Q: The target is the bacterial small ribosomal subunit protein bS20.

Target sequence: MAAEAPKKKKLIKGRHASAIKRAKQAEVRSIRNRHVMSTMRNAVKSVRNAIGSKDKAAAQKALKQAVPVIDKTVSKGVIPKVRASRMVSRLTVAVASL

Starting nanobody, numbered sequentially along the chain: QVQLVESGGGLVQAGGSLRLSCAASGRVSSLYAMGWFRQAPGKEREIVGAIDLFFDDTYYADSVRGRVTISRDYAQNTVYLQMNSLKPEDTAVYYCAATNRPFNGMPKRPSDYSYWGQGTQVTVSS

Co-folded model of the target and the binder:
């Protein structure tokens, strides 16, 4: 029954196709969220590395670049705003203390 | 300056559970990580686990893997160590520790930590 493939899949899988679509969309969001998180983690690590090197100028530059990345992570709903605010505050204090 | 106060220690039967708490106060906004260490009589202080206060990533020593969980309460600046399936060899003084030293990764050695609590005794009877 060759005619089955497209219509049979849609009809029998009317609910399955909808579930497959929702599962695929959830996977796409998950991959995007992991990328957004990885970008934020890398930005934070750059600040930490500069702080560890005791290089205040580099740490200030890295922090300026990291803050908008952390804020974007909040905007995309990947981390809570309270967590982001604490990250920025802690990094800012650490950089200022160099 | 950061002060750490442990609580929740005590006597428990083997197979039992216990939750330790560590309340941090003072300049807590500068902390990078917090950890739990333990010291049995005649032995060196060893890590039980730690948490990165930026990402909430956790680390657990192999000797406790699968039996402990670290969690935190942001509002109260408190870190918890939930210990399950306790064994007599878990008997030790348990210390909360914290560091304001910036590291990439998880600080695992006692020398990586700047602030220490007074300790709380955990005794697991057979």
């Amino acid at each position: 029954m060759a005619a089955e493939a497209p219509k049979k899949k849609k009809l029998i899988k009317g609910r399955h196709a909808s579930a497959i679509k929702r599962a695929k969309q959830a996977e796409v969001r998950s991959i995007r969220n992991r990328h957004v998180m990885s970008t934020m983690r890398n930005a934070v690590k750059s600040v930490r590395n500069a702080i560890g090197s005791k290089d205040k100028a580099a740490a200030q530059k890295a922090l300026k670049q990291a803050v908008p990345v952390i804020d974007k992570t909040v905007s995309k709903g990947v981390i809570p705003k309270v967590r982001a605010s604490r990250m920025v505050s802690r990094l800012t204090v650490a950089v200022a203390s160099l | 300056q950061v002060q750490l106060v442990e609580s929740g220690g005590g006597l428990v039967q083997a197979g039992g559970s216990l939750r330790l708490s560590c309340a941090a106060s003072g300049r807590v906004s500068s902390l990078y990580a917090m950890g739990w260490f333990r010291q049995a009589p005649g032995k060196e202080r060893e890590i039980v686990g730690a948490i990165d206060l930026f990402f909430d990533d956790t680390y657990y020593a192999d000797s406790v893997r699968g039996r402990v969980t670290i969690s935190r309460d942001y509002a109260q600046n408190t870190v918890y160590l939930q210990m399950n399936s306790l064994k007599p060899e878990d008997t030790a003084v348990y210390y909360c520790a914290a560091t304001n030293r910036p590291f990439n990764g998880m600080p695992k050695r006692p020398s990586d930590y700047s602030y220490w609590g007074q300790g709380t005794q955990v005794t697991v009877s057979s």

A: Every structure here, and every verdict on whether a change strengthens, weakens or maintains binding, comes from computation rather than measurement.

Q: The first step changes the binder's Leu31 to Ala and Tyr32 to Phe, both in CDR1. What happens?

A: Predicted binding is much stronger, and this becomes the parent sequence. Leu31 only grazes the target's Arg90, whereas Ala31 hydrogen-bonds to it through the backbone. Phe32 keeps the tyrosine's contact with the target's Arg48 and adds Ala94. Losing the hydroxyl may suit these nonpolar contacts, but this step cannot separate the two changes.

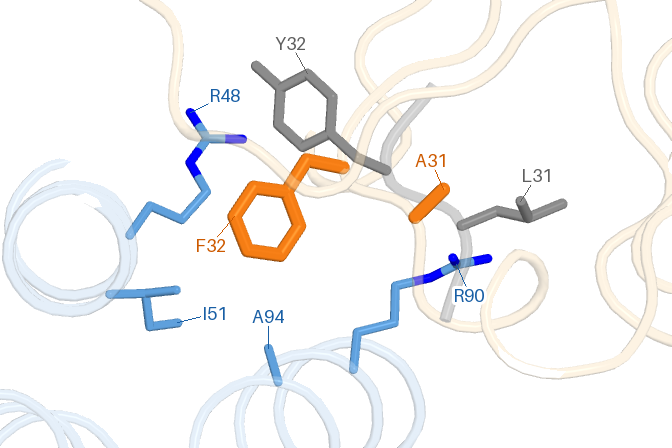
Leu31 to Ala and Tyr32 to Phe near Arg48, Ile51, Arg90 and Ala94, with old side chains gray, new ones orange and target residues blue. The close-ups each come from a single predicted structure, whose polar contacts are dashed; a bond that most other predictions lack is treated as absent in the text.

Q: What about Asp52 to Gly with Phe55 to Val, in CDR2?

A: The pair is predicted to be very harmful. In the parent sequence, Asp52 forms a salt bridge with the target's Arg48, while Phe55 lies against its Met40, Arg41, Val44, Lys45 and Met87. The variant cannot be placed reliably on the target. Losing either the charge or the large ring could be responsible.

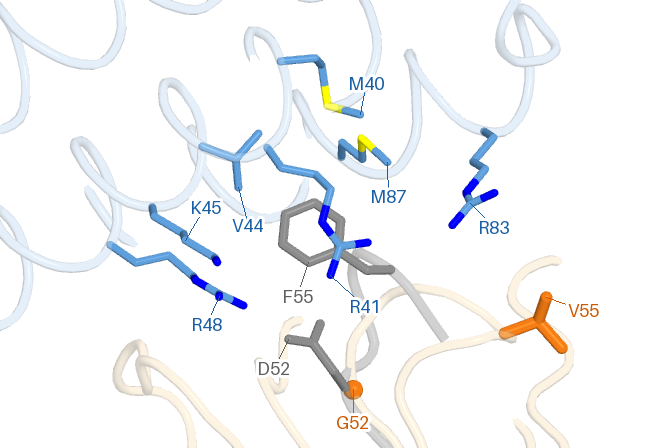
Asp52 to Gly and Phe55 to Val, laid onto the parent's pose, near the target's Arg41, Val44, Arg48 and Met87.

Q: And Phe55 to Glu on its own?

A: Predicted binding is far weaker, and the model finds no dependable arrangement. Although arginine and lysine are nearby, the phenylalanine covers the target's Met40, Val44 and Met87. A carboxylate there would probably give up its water for little in return.

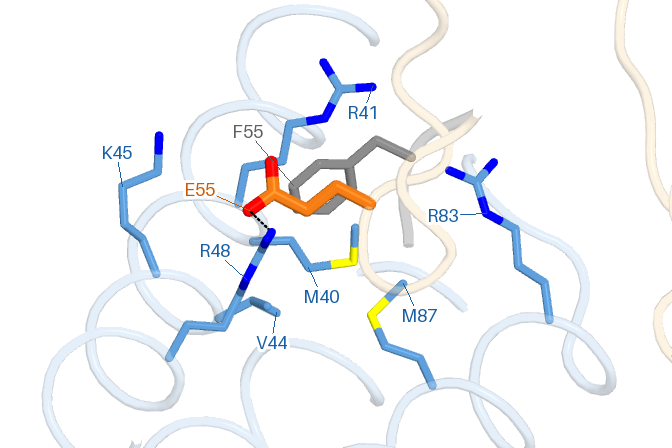
Phe55 to Glu among the target's Met40, Arg41, Val44, Lys45 and Met87.

Q: How does Asp57 to Tyr, also in CDR2, fare?

A: It is predicted to be very harmful. The aspartate's salt bridge with the target's Arg41 becomes a hydrogen bond from tyrosine, and the binder's Phe55 loses touch with the target's Met40. New contacts from framework Tyr74 do not compensate, which suggests that the charge pairing matters.

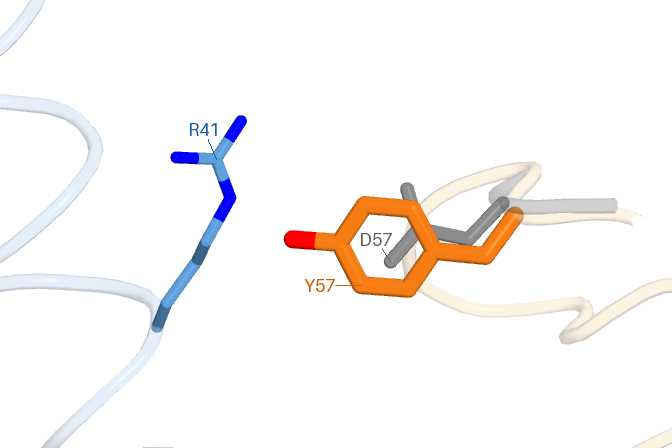
Asp57 to Tyr beside the target's Arg41.

Q: Suppose Phe55 to Gln is combined with Phe103 to Trp in CDR3?

A: Predicted binding is much weaker, with no trustworthy model of the complex. Glutamine puts a polar group on the target's largely nonpolar patch around Val44 and Met87, while tryptophan enlarges a ring that rests against its Arg48. Either could be the cause.

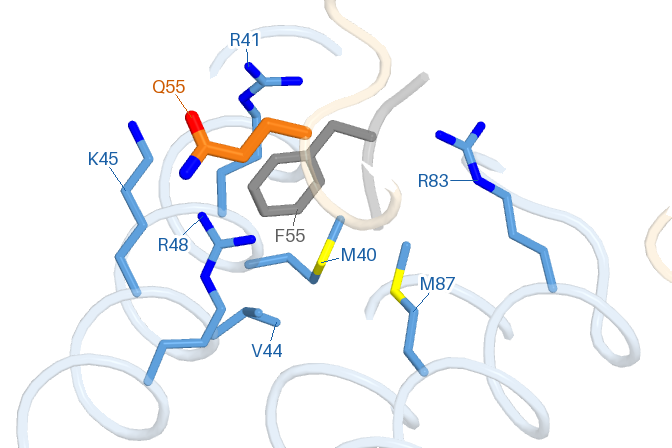
Phe55 to Gln, laid onto the parent's pose, near the target's Met40, Arg41, Val44 and Met87.

Q: What does Leu53 to Asp do in CDR2?

A: The change is predicted to be very harmful. Leucine lies along the target's Arg90; aspartate keeps that contact and forms salt bridges with Arg86 and Arg90. Elsewhere, the binder's Phe32 leaves the target's Arg48, and its Pro102 leaves Gly52. The new charge pairs may not repay the cost of shedding water and shifting the loops.

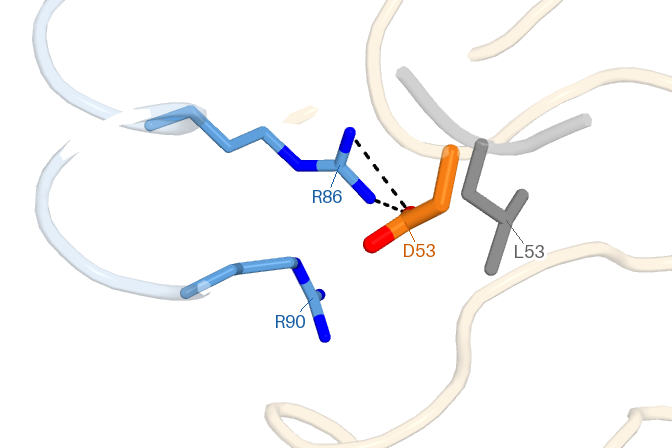
Leu53 to Asp beside the target's Arg86 and Arg90.

Q: And Ser29 to Asp in CDR1?

A: It is predicted to be harmless, with no real gain, so the parent sequence stays. Both residues hydrogen-bond to the target's Arg90 through the backbone, which may be why the side chain matters little.

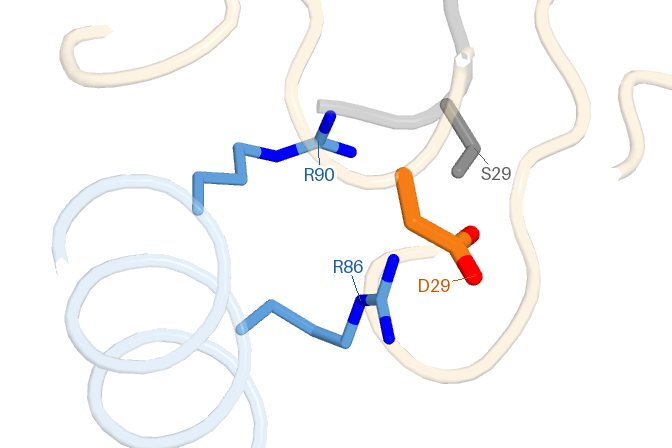
Ser29 to Asp near the target's Arg86 and Arg90.

Q: What comes of Ser30 to Lys in CDR1 together with Leu53 to Ile?

A: Predicted binding is weaker. Ser30 brushes the target's Arg90 and Val93, while Lys30 only brushes Ser97. Ile53 meets the target's Arg90 as leucine does. Added positive charge near a basic surface, or isoleucine's different branching, might explain the loss.

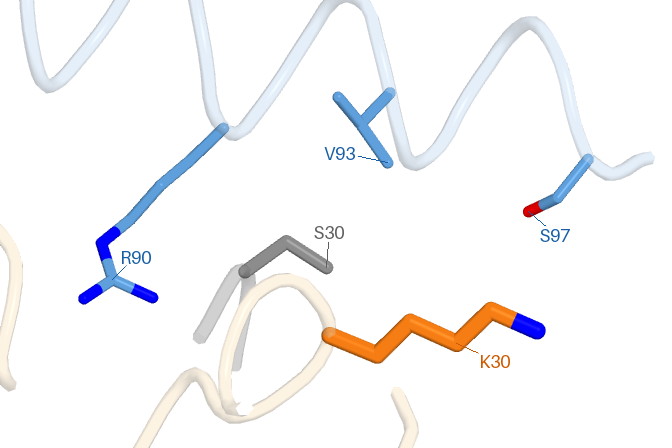
Ser30 to Lys near the target's Arg90, Val93 and Ser97.

Q: How about Asp56 to Glu in CDR2?

A: This is predicted to be helpful, and it joins the parent sequence. Both acids make only light contact with the target's Arg83, and the binder's Phe32 loses its contact with the target's Ala94. Glutamate's longer reach might suit the arginine, but the contacts do not explain the gain.

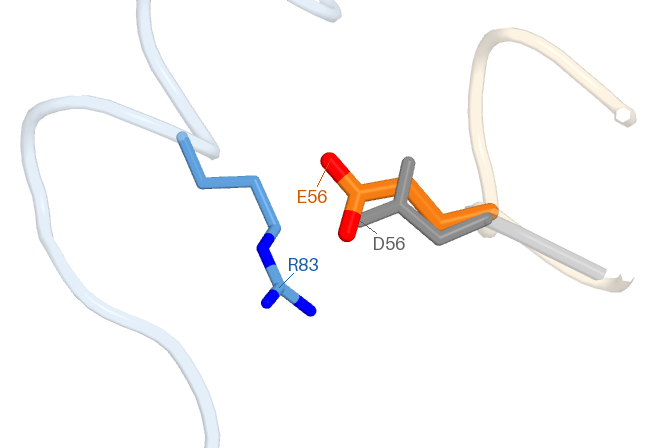
Asp56 to Glu beside the target's Arg83.

Q: What happens with Ser30 to Thr and Asp52 to Ala?

A: Predicted binding is far weaker, and the binder's placement becomes uncertain. Ser30 only skims the target's Arg90, Val93 and Ala94, whereas Asp52 holds the salt bridge to its Arg48. That bridge is the likelier loss, since both variants lacking it fare badly, though each carries a second change.

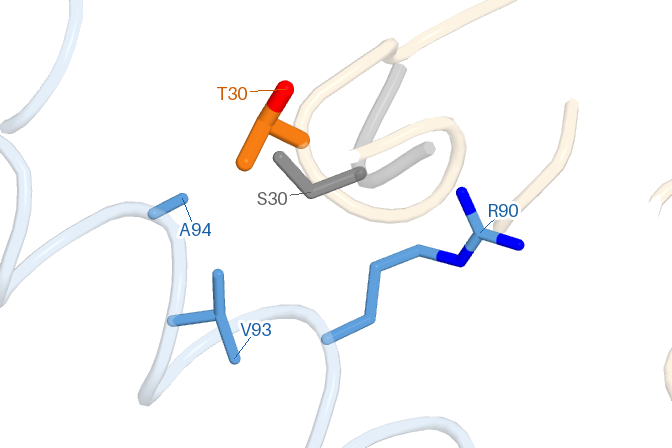
Ser30 to Thr, laid onto the parent's pose, near the target's Arg90, Val93 and Ala94.

Q: And Phe103 to Ile alone?

A: It is predicted to be very harmful. Both side chains make just glancing contact with the target's Arg48, although the binder's Phe54 now loses its own contact with that arginine. The ring at 103 may support the shape of the loops, as its direct contact hardly accounts for so large an effect.

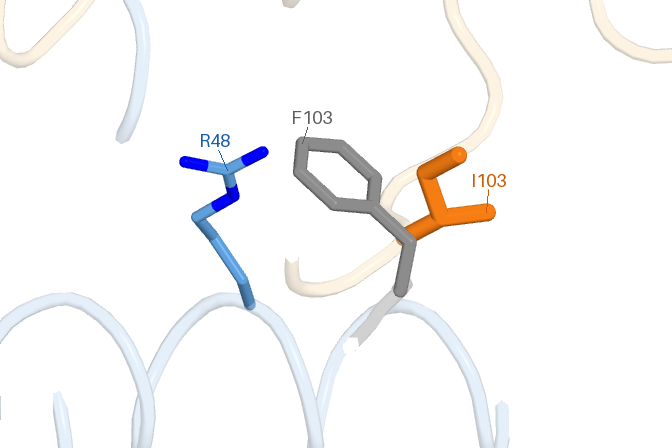
Phe103 to Ile near the target's Arg48.

Q: What if the binder goes from Ala31 to Leu, its starting residue?

A: Predicted binding is stronger, and Leu31 is carried forward. The backbone hydrogen bond to the target's Arg90 persists. The binder's Leu53 gains a backbone bond to that arginine, while its Ser29 trades one for contact with the target's Val93. Leucine may help settle the loop, and the result points to Phe32 as the source of the first step's gain.

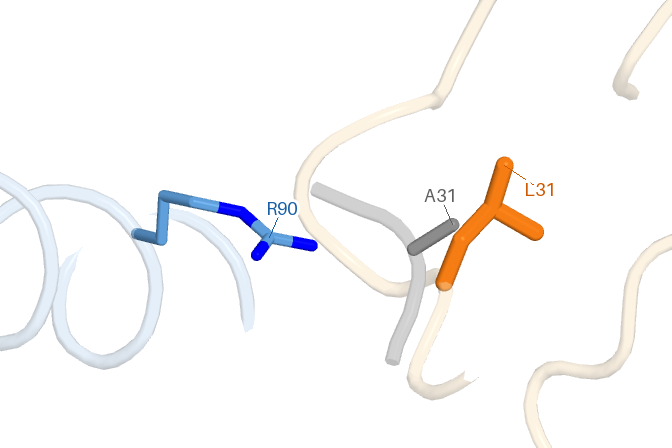
Ala31 to Leu beside the target's Arg90.

Q: How does Val28 to Asp in CDR1 turn out?

A: The change is predicted to be harmful. Valine lightly touches the target's Arg90, but aspartate makes no lasting contact, and the binder's Ser29 slips off the target's Val93. Valine may help hold this stretch of the loop in place.

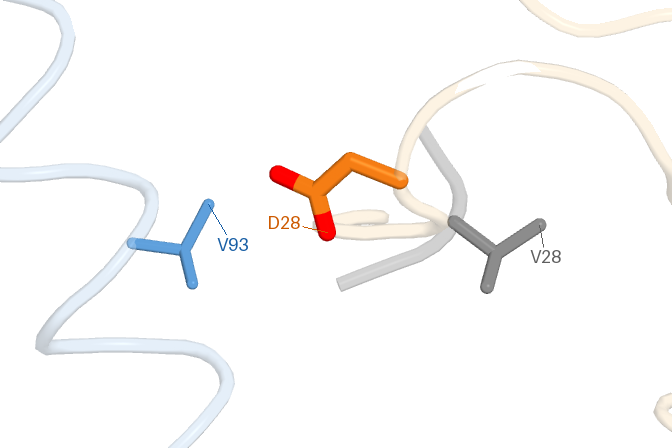
Val28 to Asp near the target's Val93, with the old binder laid onto the new pose.

Q: And Ser29 to Glu?

A: Predicted binding is essentially unchanged, so serine stays. Glutamate sits against the target's Val93 just as serine does. As with aspartate, a negative charge here seems to add nothing.

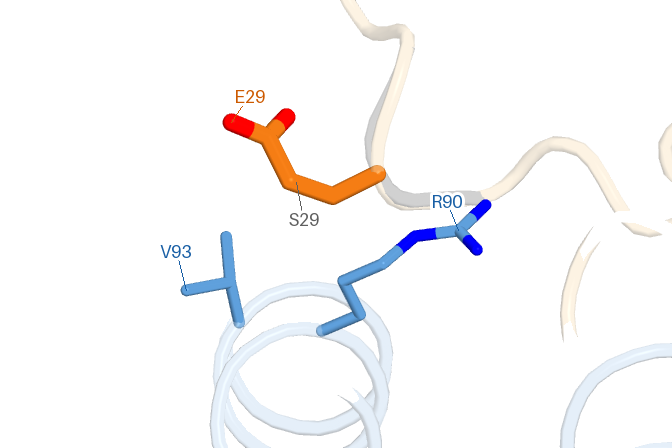
Ser29 to Glu near the target's Arg90 and Val93.

Q: What about Phe54 to His in CDR2?

A: It is predicted to be helpful, and His54 enters the parent sequence. Phenylalanine touches the target's Val44, Arg48, Met87, Arg90 and Leu91. Histidine gives up Val44 and Arg90, keeps the rest and adds a hydrogen bond to Arg48. The binder's Phe55 and Glu56 also settle against the target's Met87 and Arg83, respectively. A ring that can both pack and accept a hydrogen bond plausibly suits this border between nonpolar and charged residues.

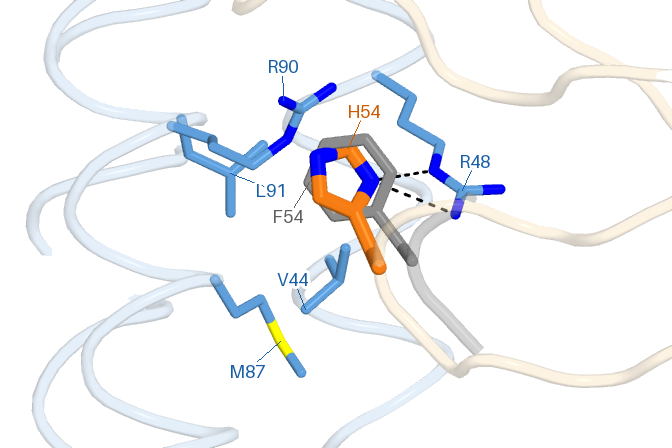
Phe54 to His among the target's Val44, Arg48, Met87, Arg90 and Leu91.

Q: What does Phe55 to Leu do?

A: It is predicted to be harmless but no improvement, so phenylalanine remains. Leucine loses the target's Met40, still covers Arg41, Val44 and Met87, and gains a backbone hydrogen bond to Arg83. A sizeable hydrophobic side chain seems sufficient here, even without a ring.

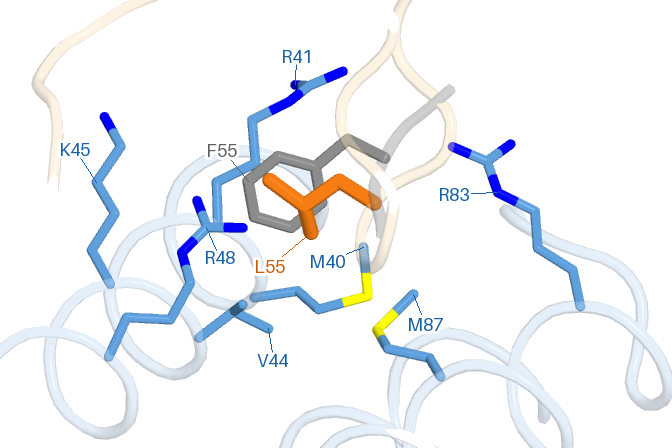
Phe55 to Leu near the target's Met40, Arg41, Val44, Arg83 and Met87.

Q: And Pro102 to Tyr in CDR3?

A: Predicted binding is much weaker. Proline nestles against the target's Asn49 and Gly52, whereas the tyrosine variant yields no convincing complex. The bulky ring may not fit so close to the helix, or the loop may need proline's rigidity.

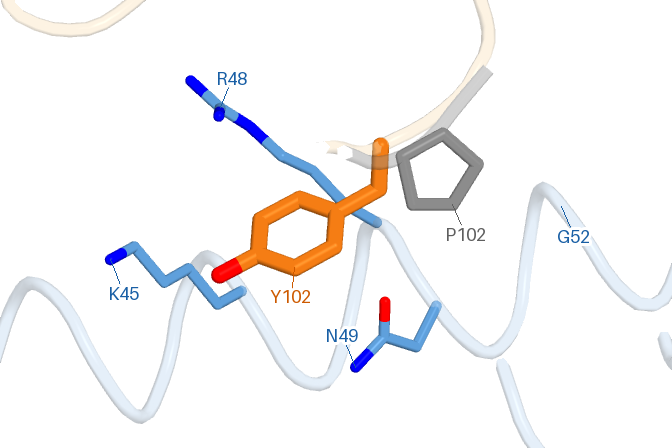
Pro102 to Tyr, laid onto the parent's pose, near the target's Lys45, Arg48, Asn49 and Gly52.

Q: How does Phe55 to Gly fare?

A: It is predicted to be very harmful. The side-chain contacts with the target's Met40, Arg41, Val44 and Met87 vanish, leaving a backbone hydrogen bond to Arg83, and the binder sits differently. This supports the idea that hydrophobic bulk here anchors it.

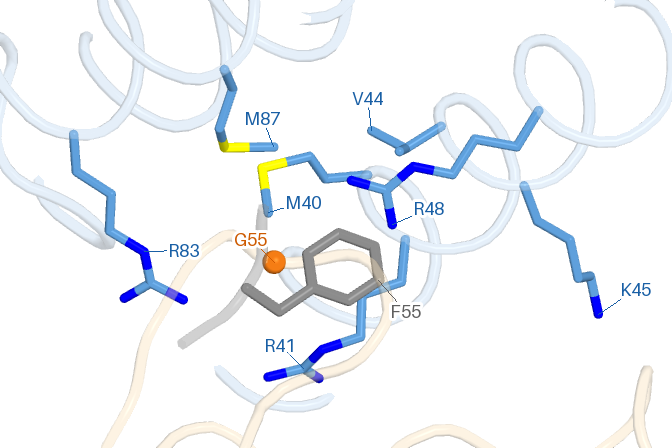
Phe55 to Gly near the target's Met40, Arg41, Val44, Arg83 and Met87.

Q: Which design is best overall?

A: The parent sequence carrying Tyr32 to Phe, Phe54 to His and Asp56 to Glu. Its interface is modelled with confidence, and its predicted binding is much stronger than the starting design's.

Final sequence: QVQLVESGGGLVQAGGSLRLSCAASGRVSSLFAMGWFRQAPGKEREIVGAIDLHFEDTYYADSVRGRVTISRDYAQNTVYLQMNSLKPEDTAVYYCAATNRPFNGMPKRPSDYSYWGQGTQVTVSS

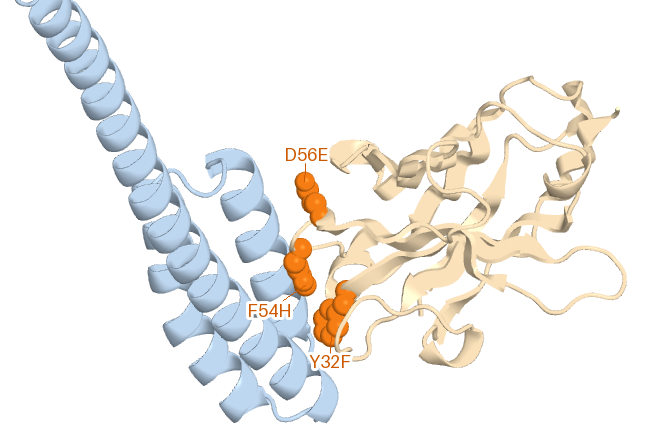
The whole final complex, with the target pale blue, the binder pale orange and side chains that differ from the start as orange spheres.

Q: So what does this target want from a binder?

A: It offers a helical surface where arginines surround nonpolar residues, and the predictions favor matching each locally. At binder position 55 they favor a large hydrophobe, Phe or Leu, over the target's Val44 and Met87. Around the target's Arg48 they favor the binder's His54 for packing and hydrogen bonding, probably along with Phe32 and a salt bridge from Asp52. They also favor the binder's Asp57 facing the target's Arg41, and Glu56 near its Arg83.

The binder's Val28, Leu31, Leu53, Pro102 and Phe103 appear worth keeping, perhaps partly for loop shape, while position 29 tolerates either acid. The predictions disfavor a tiny or polar residue at 55, a bulky one at 102, and adding acids simply because the target is basic: at binder positions 28, 53 and 55, that weakens predicted binding.